Tuning a nanobody against a Rhizobiaceae RelE/ParE family toxin

A glutamine stands out in this site: a polar side chain on a helix, with leucines and an isoleucine for neighbors and charged residues nearby. It belongs to the target, a RelE/ParE family toxin from a Rhizobiaceae toxin-antitoxin system.

Target sequence: MKYTVRLSVAAQRDIDALVDYLVVHAGEPVAQAYIDRLQTFLKGFQSFPKRGTVRSEIRDGLRIVGFERSLSIAFTVKGETVYILRVMSGGQELRLYDE

Starting nanobody (VHH): EVQLVESGGGVVQPGRSLRLSCAASGFSISDNWMHWVRQAPGKGLEWIGNINDGGTTYYNPSLKSLVTISRDDSTNTLYLQMNSLRAEDTAIYYCARTFWFLQRSPGDIRRALSWGKGTLVTVSS

Predicted complex (target, then binder):
């Protein structure tokens, strides 16, 4: 069975900021290669959605998985859909709500 | 190395048709959202349309009846068919790659992962 992967508005903004940062500080080729690997990783949720560490004490159904020891990806699995909630760098504090 | 190379541009008379190609290397076009974008002289970027990783196409409503986007996965090539060309269709045409999960298109094209160098189409009598 193949899951649908959807990003919250906050997760999309997180990735936008990451792209902007990488282009400025590492250059477009490095940024491109990094984001290509991230895209491949996120597509992996379609086949293997129940990854990472369950953190229900923070939010019911919350899971957190690392990417290349540089990002923490907060997500939930509901039905046949994986909801990517946040994509945060390793030095940032985890914030799940942007009310 | 990721590359996008557009071809098929040139001078064409009004009313004629033209097919542009975008040869991709370093990634699979079937795993990405692929876009056509153009820039007329002195104007900003205009999104033409895209084809998603499932093969579904979406078009700029103002161009929908004039263009068709397709791809050939075996040659890793994206196509833009343009019909009934007009002088205002004179532009540099680019192909671009974006994240598959950014489904909203026109406002986010500036966040494309990869761009081609463009191919010039001149519609002149």
């Amino acid at each position: 069975m193949k899951y649908t992967v959807r990003l919250s508005v906050a997760a999309q903004r997180d990735i936008d900021a990451l792209v902007d940062y990488l282009v400025v500080h590492a250059g477009e080729p490095v940024a491109q290669a990094y984001i290509d690997r991230l895209q491949t990783f996120l597509k992996g949720f379609q086949s293997f959605p129940k990854r990472g560490t369950v953190r229900s004490e923070i939010r019911d159904g919350l899971r957190i998985v690392g990417f290349e020891r540089s990002l923490s990806i907060a997500f939930t699995v509901k039905g046949e859909t994986v909801y990517i909630l946040r994509v945060m760098s390793g030095g940032q504090e985890l914030r799940l709500y942007d009310e | 190395e990721v590359q996008l190379v557009e071809s098929g541009g040139g001078v064409v008379q009004p009313g004629r048709s033209l097919r542009l190609s975008c040869a991709a290397s370093g990634f699979s076009i079937s795993d990405n959202w692929m876009h056509w974008v153009r820039q007329a002289p002195g104007k900003g970027l205009e999104w033409i349309g895209n084809i998603n990783d499932g093969g579904t196409t979406y078009y700029n409503p103002s161009l929908k009846s004039l263009v068709t986007i397709s791809r050939d996965d075996s040659t890793n090539t994206l196509y833009l068919q343009m019909n009934s060309l007009r002088a205002e269709d004179t532009a540099i045409y680019y192909c671009a790659r974006t994240f598959w999960f950014l489904q909203r298109s026109p406002g986010d094209i500036r966040r494309a992962l990869s761009w081609g160098k463009g191919t010039l189409v001149t519609v002149s009598s």

All structures and binding effects here come from computation, not experiment. Numbering is sequential along each chain and follows no antibody scheme. Each mutant is compared with its parent, the best design up to that point.

The first mutant, F99→K in the binder's CDR3, is expected to reduce affinity. An aromatic ring gives way to a flexible, positively charged chain. Neither the starting design nor the mutant can be placed reliably on the target, so no particular contact explains the drop.

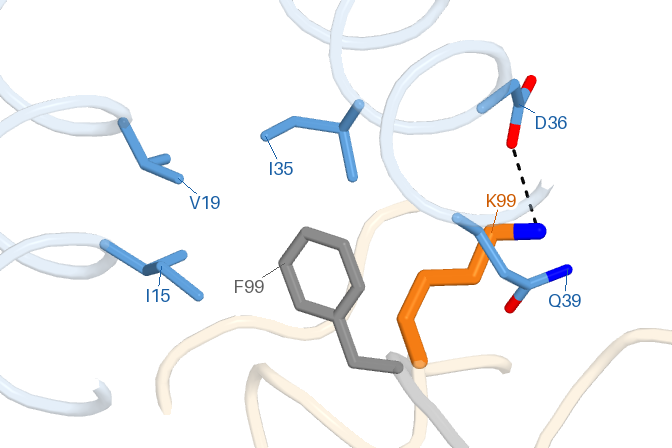
F99→K beside target I15, V19, I35, D36 and Q39, with the old side chain in gray, the new one in orange and target residues in blue. These views use one predicted model apiece and draw its polar contacts as dashes; the description keeps to bonds found in a majority of the models.

With D31→E in CDR1, predicted affinity is about the same. The substitution keeps the negative charge and extends it by one methylene. The binding mode remains uncertain, and the parent stays.

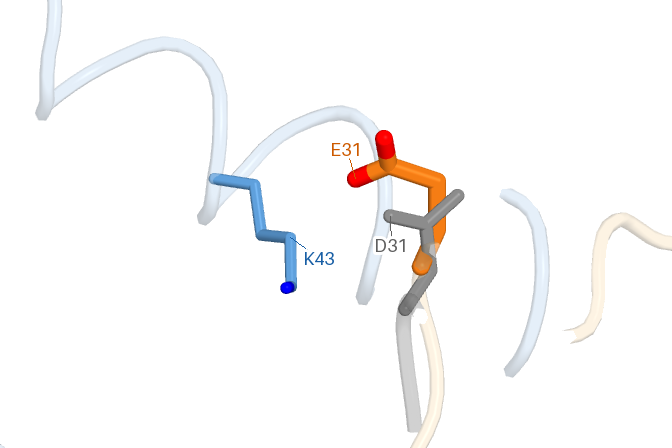
D31→E, shown with target K43.

D53→L + R97→D + F101→T + L102→R is predicted to be harmful. It removes an acid from CDR2, reverses a charge in CDR3 and makes two hydrophobic CDR3 residues polar or charged. With no dependable pose before or after, the cost cannot be assigned to any one substitution.

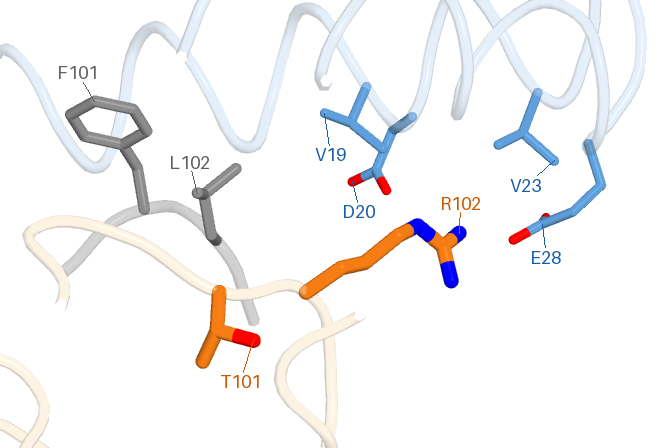
F101→T and L102→R near target V19, D20, V23 and E28, with the parent laid onto the mutant's pose.

For D31→N + R97→W + L102→V + R111→S, the predicted effect is negative. CDR1 loses an acid, while CDR3 loses two positive charges, gains a bulky ring and has a leucine shortened. The placement is again too uncertain to show which matters.

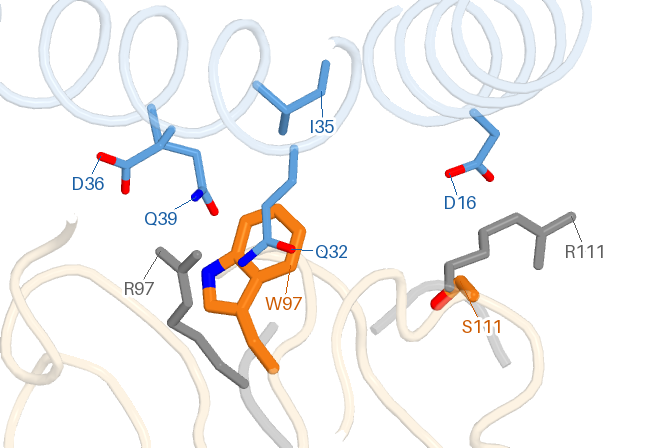
R97→W and R111→S, with target D16, Q32, I35, D36 and Q39.

R97→Y alone makes the nanobody less likely to bind, by the model. This suggests that arginine's charge or reach offers something an aromatic ring does not, though neither design supplies a trustworthy contact to confirm it. The starting design remains the parent.

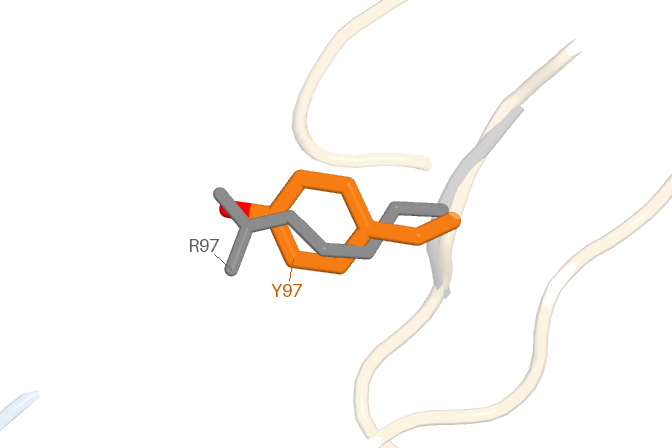
R97→Y, with the parent laid onto the mutant's pose and no target residue close enough to draw.

R104→H in CDR3 is expected to enhance affinity, and this mutant becomes the parent. The model now settles on a pose, with the histidine resting against target Q12. Elsewhere, binder F101 lies among target L7, I15, I35, Q39 and L42, and binder R97 forms a salt bridge with target D36. Without a reliable earlier pose to compare, it is unclear why histidine helps.

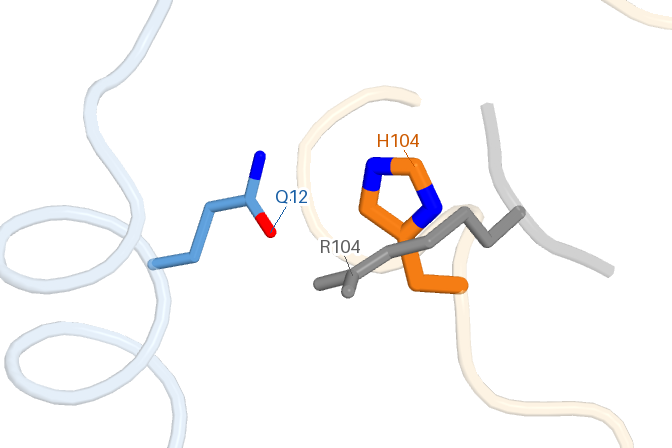
R104→H next to target Q12.

N32→F in CDR1 lowers predicted affinity and is set aside. The binder's asparagine hydrogen bonds to target Q39, the helix glutamine flanked by hydrophobic residues, whereas phenylalanine only leans against it. In this parent, the ring's packing apparently does not repay the loss of a polar partner for Q39.

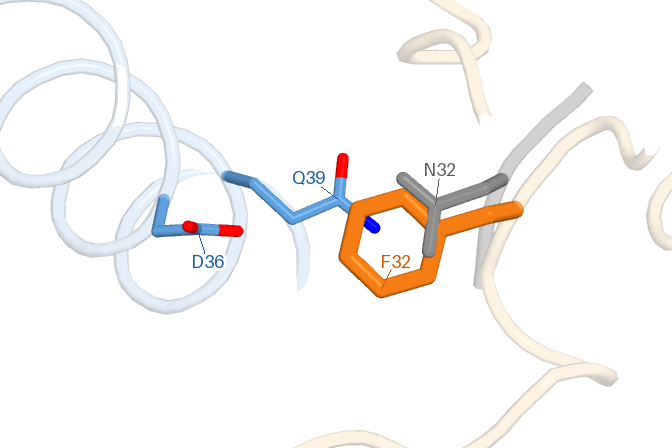
N32→F, shown with target D36 and Q39.

L113→I in CDR3 is predicted to be harmful. The leucine only grazes target Q32, yet with isoleucine the pose becomes uncertain. So light a contact hardly explains the result; branching closer to the backbone may disturb the shape of the loop.

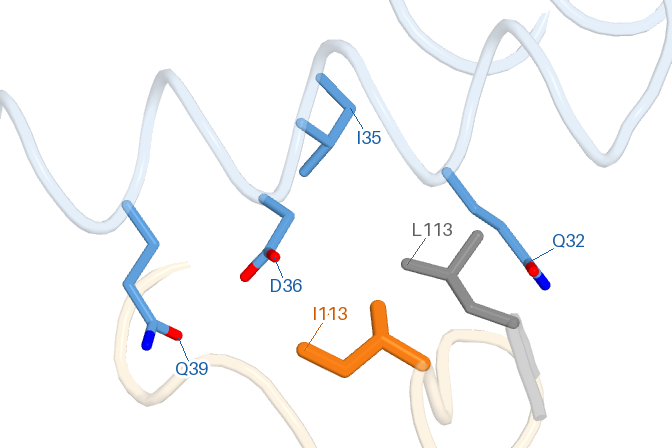
L113→I, with target Q32, I35, D36 and Q39.

With D31→Y + N32→F + F101→L + H104→R, predicted affinity is much higher, and all four are carried into the new parent. Binder Y31 keeps the backbone hydrogen bond that aspartate makes to target Q39, and adds hydrogen bonds to target T40 and packing against T40 and K43. Binder F32 gives up asparagine's hydrogen bond and only brushes target D36 and Q39. Binder L101 nestles against target I15, I35, L38 and Q39, trading phenylalanine's contacts with L7 and L42 for L38 and a backbone hydrogen bond to Q39.

The restored binder R104 still touches target Q12, and also bonds to its backbone and forms a salt bridge with target D16. Elsewhere, binder F99 gains contact with target Q32 and binder L102 with target I35, while binder R97 loses its salt bridge and binder S114 its hydrogen bond to target Q32. This mutant alone cannot apportion the credit. Since F32 and R104 each fare worse in the earlier single comparisons, either their effects depend on context or the other substitutions outweigh them.

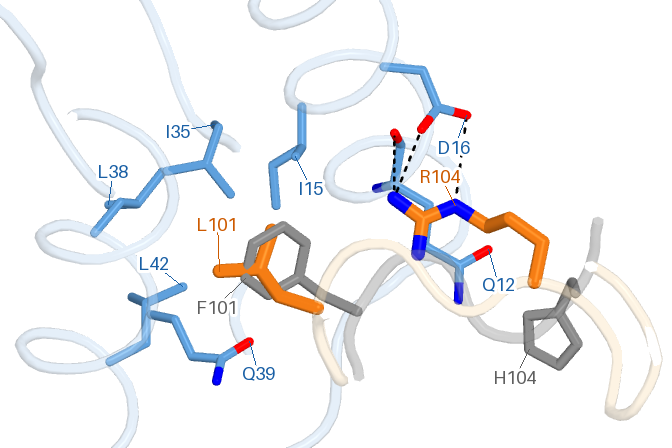
F101→L and H104→R among target Q12, I15, D16, I35, L38, Q39 and L42.

F99→L + L101→N + L102→F + R111→K is expected to reduce affinity sharply. In the parent, F99, L101 and L102 all touch target I35, L102 also reaches target V19, and R111 pairs with target D16 and D20. The mutant has no well-defined pose. Putting a polar asparagine into hydrophobic surroundings is a plausible cause, but the other three substitutions may contribute.

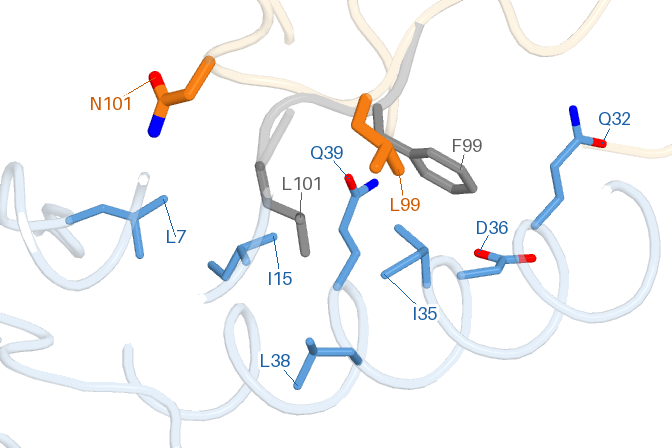
L101→N and F99→L near target L7, I15, Q32, I35, D36, L38 and Q39, with the mutant laid onto the parent's pose.

The single reversion L101→F has a strongly negative predicted effect. Leucine fits against target I15, I35 and L38 while making a backbone hydrogen bond to Q39; with phenylalanine, the model no longer places the binder with confidence. This isolates L101 as important to the parent. The ring does find room in the earlier H104 design, so the likely issue is that leucine's smaller, more pliable shape suits the present arrangement better.

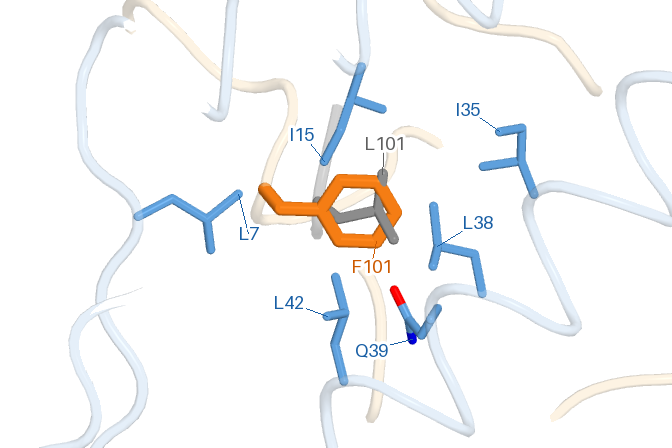
L101→F among target L7, I15, I35, L38, Q39 and L42.

Y31→W + D53→N + L101→V + R104→N is far less likely to bind, by the model, and yields no reliable pose. It removes the charges behind the salt bridges from binder D53 to target K43 and from binder R104 to target D16. It also enlarges the ring lying on target T40 and shortens the side chain at binder position 101. Each could hurt, and their effects cannot be separated.

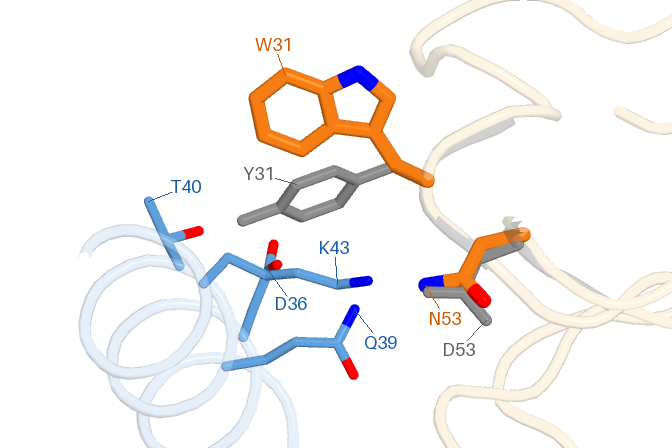
Y31→W and D53→N near target D36, Q39, T40 and K43, with the mutant laid onto the parent's pose.

F99→P is predicted to be helpful and is carried forward. Phenylalanine spreads over target Q32, I35, D36 and Q39, while proline touches only I35, and binder L113 also eases away from target Q32. In exchange, binder R97 regains its salt bridge with target D36, and binder W100 gains a hydrogen bond to the backbone of target Q39. Proline is compact and restricts the backbone, so it may hold CDR3 in a shape that lets its neighbors engage.

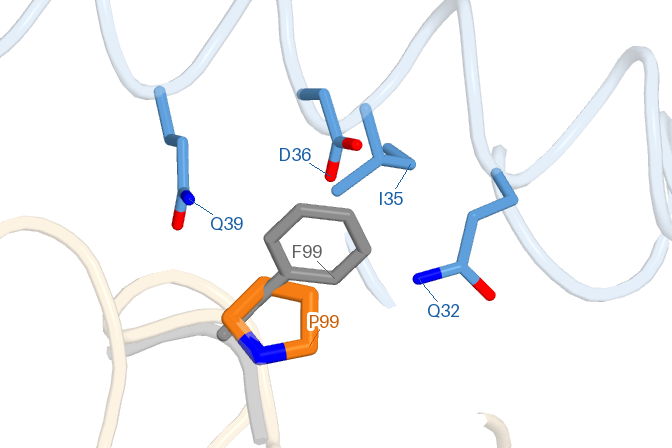
F99→P, with target Q32, I35, D36 and Q39.

After W100→N, predicted affinity is far lower. The binder's tryptophan covers target Q39, L42 and K43 and is hydrogen bonded to Q39, whereas the mutant's placement is uncertain. Asparagine can form hydrogen bonds too, but it probably cannot replace the broad surface and reach of the indole ring.

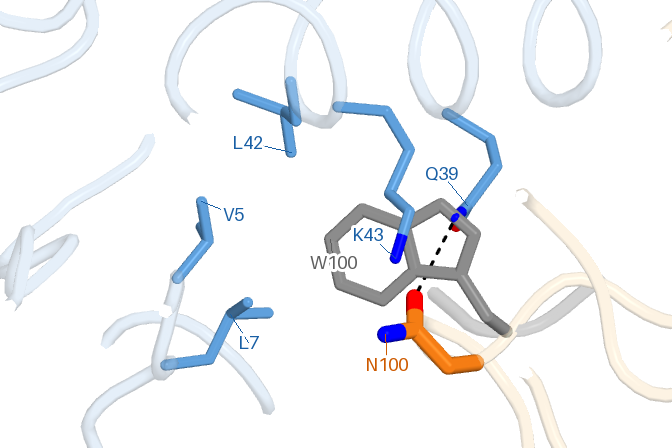
W100→N beside target V5, L7, Q39, L42 and K43.

P99→H is expected to reduce affinity, so proline stays. Histidine keeps the contact with target I35, extends to D36 and Q39, and hydrogen bonds to D36. Binder W100 also picks up target V5, and binder L113 target Q32. However, binder Y31 loses its packing on target T40 and K43, as does binder D53 on K43. The larger residue seems to gain local contacts at the expense of CDR1 and CDR2.

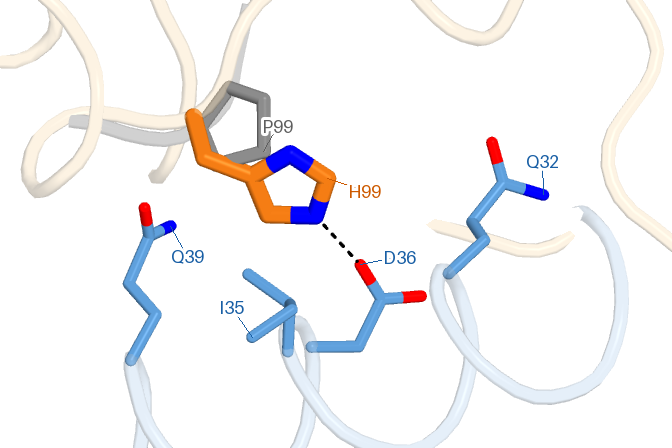
P99→H, with target Q32, I35, D36 and Q39.

L113→Y is predicted to be harmless but brings no clear gain, so the parent keeps leucine. Tyrosine lies against target Q32, where leucine only skims E28 and Q32. Extra contact at this edge appears to be worth little.

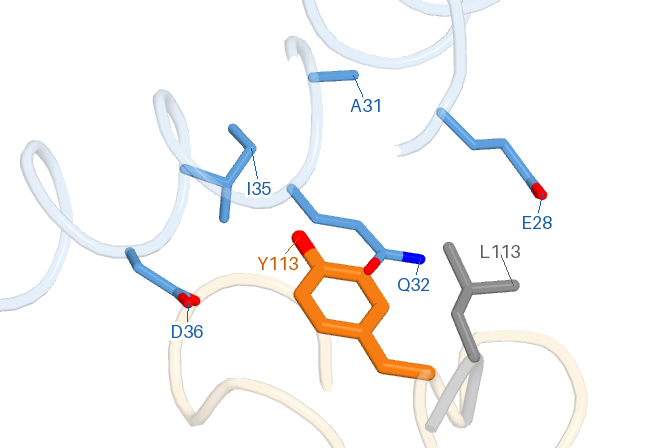
L113→Y near target E28, A31, Q32, I35 and D36.

For F32→R + R97→K + L113→V + S114→G, the predicted effect is strongly negative. Binder R32 forms a salt bridge with target D36 in place of phenylalanine's packing, but binder K97 loses arginine's bridge to the same acid. Binder V113 contacts target Q32, while G114 loses serine's faint touch there. Binder Y31 also stops packing against target T40 and K43, and binder W100 loses its bond to the target Q39 backbone. Pairing D36 from a different loop may shift the interface, though no substitution is isolated here.

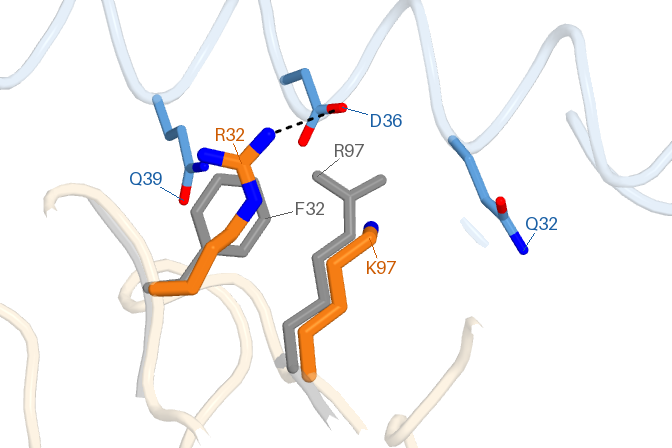
F32→R and R97→K, with target Q32, D36 and Q39.

The best design overall is the parent established by F99→P. It differs from the start by D31→Y + N32→F + F99→P + F101→L, with a confidently modelled interface and much higher predicted affinity.

Final nanobody: EVQLVESGGGVVQPGRSLRLSCAASGFSISYFWMHWVRQAPGKGLEWIGNINDGGTTYYNPSLKSLVTISRDDSTNTLYLQMNSLRAEDTAIYYCARTPWLLQRSPGDIRRALSWGKGTLVTVSS

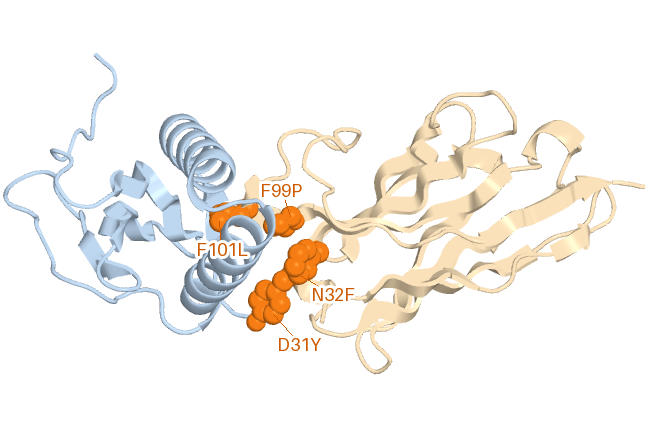
The whole final complex, with the target in pale blue, the binder in pale orange and side chains that differ from the start as orange spheres.

The predictions favor a binder that surrounds target Q39 with backbone hydrogen bonds, here from Y31, W100 and L101, and covers the hydrophobic patch beside it. The clearest preferences are in CDR3: a large aromatic at 100 over target L42 and K43, leucine at 101 against target L7, I15, L38 and L42, and a compact proline at 99 on target I35. Binder L102 extends this cover to target V19 and I35.

Around that core, the favored design matches charges: binder R97 with target D36, binder R104 with target D16, binder R111 with target D20, and binder D53 with target K43. In CDR1, Y31 lies on target T40 and K43, and F32 on target D36. Most of these outer positions are supported by contacts and combined substitutions, so their individual value is less certain, and the choices at 32 and 104 may depend on context.

The predictions argue against phenylalanine at 101 in this arrangement, a small polar residue at 100, lysine or histidine at 99, isoleucine at 113, and replacing the arginine at 97. They also discourage adding a local contact at the cost of the packing on target T40 and K43.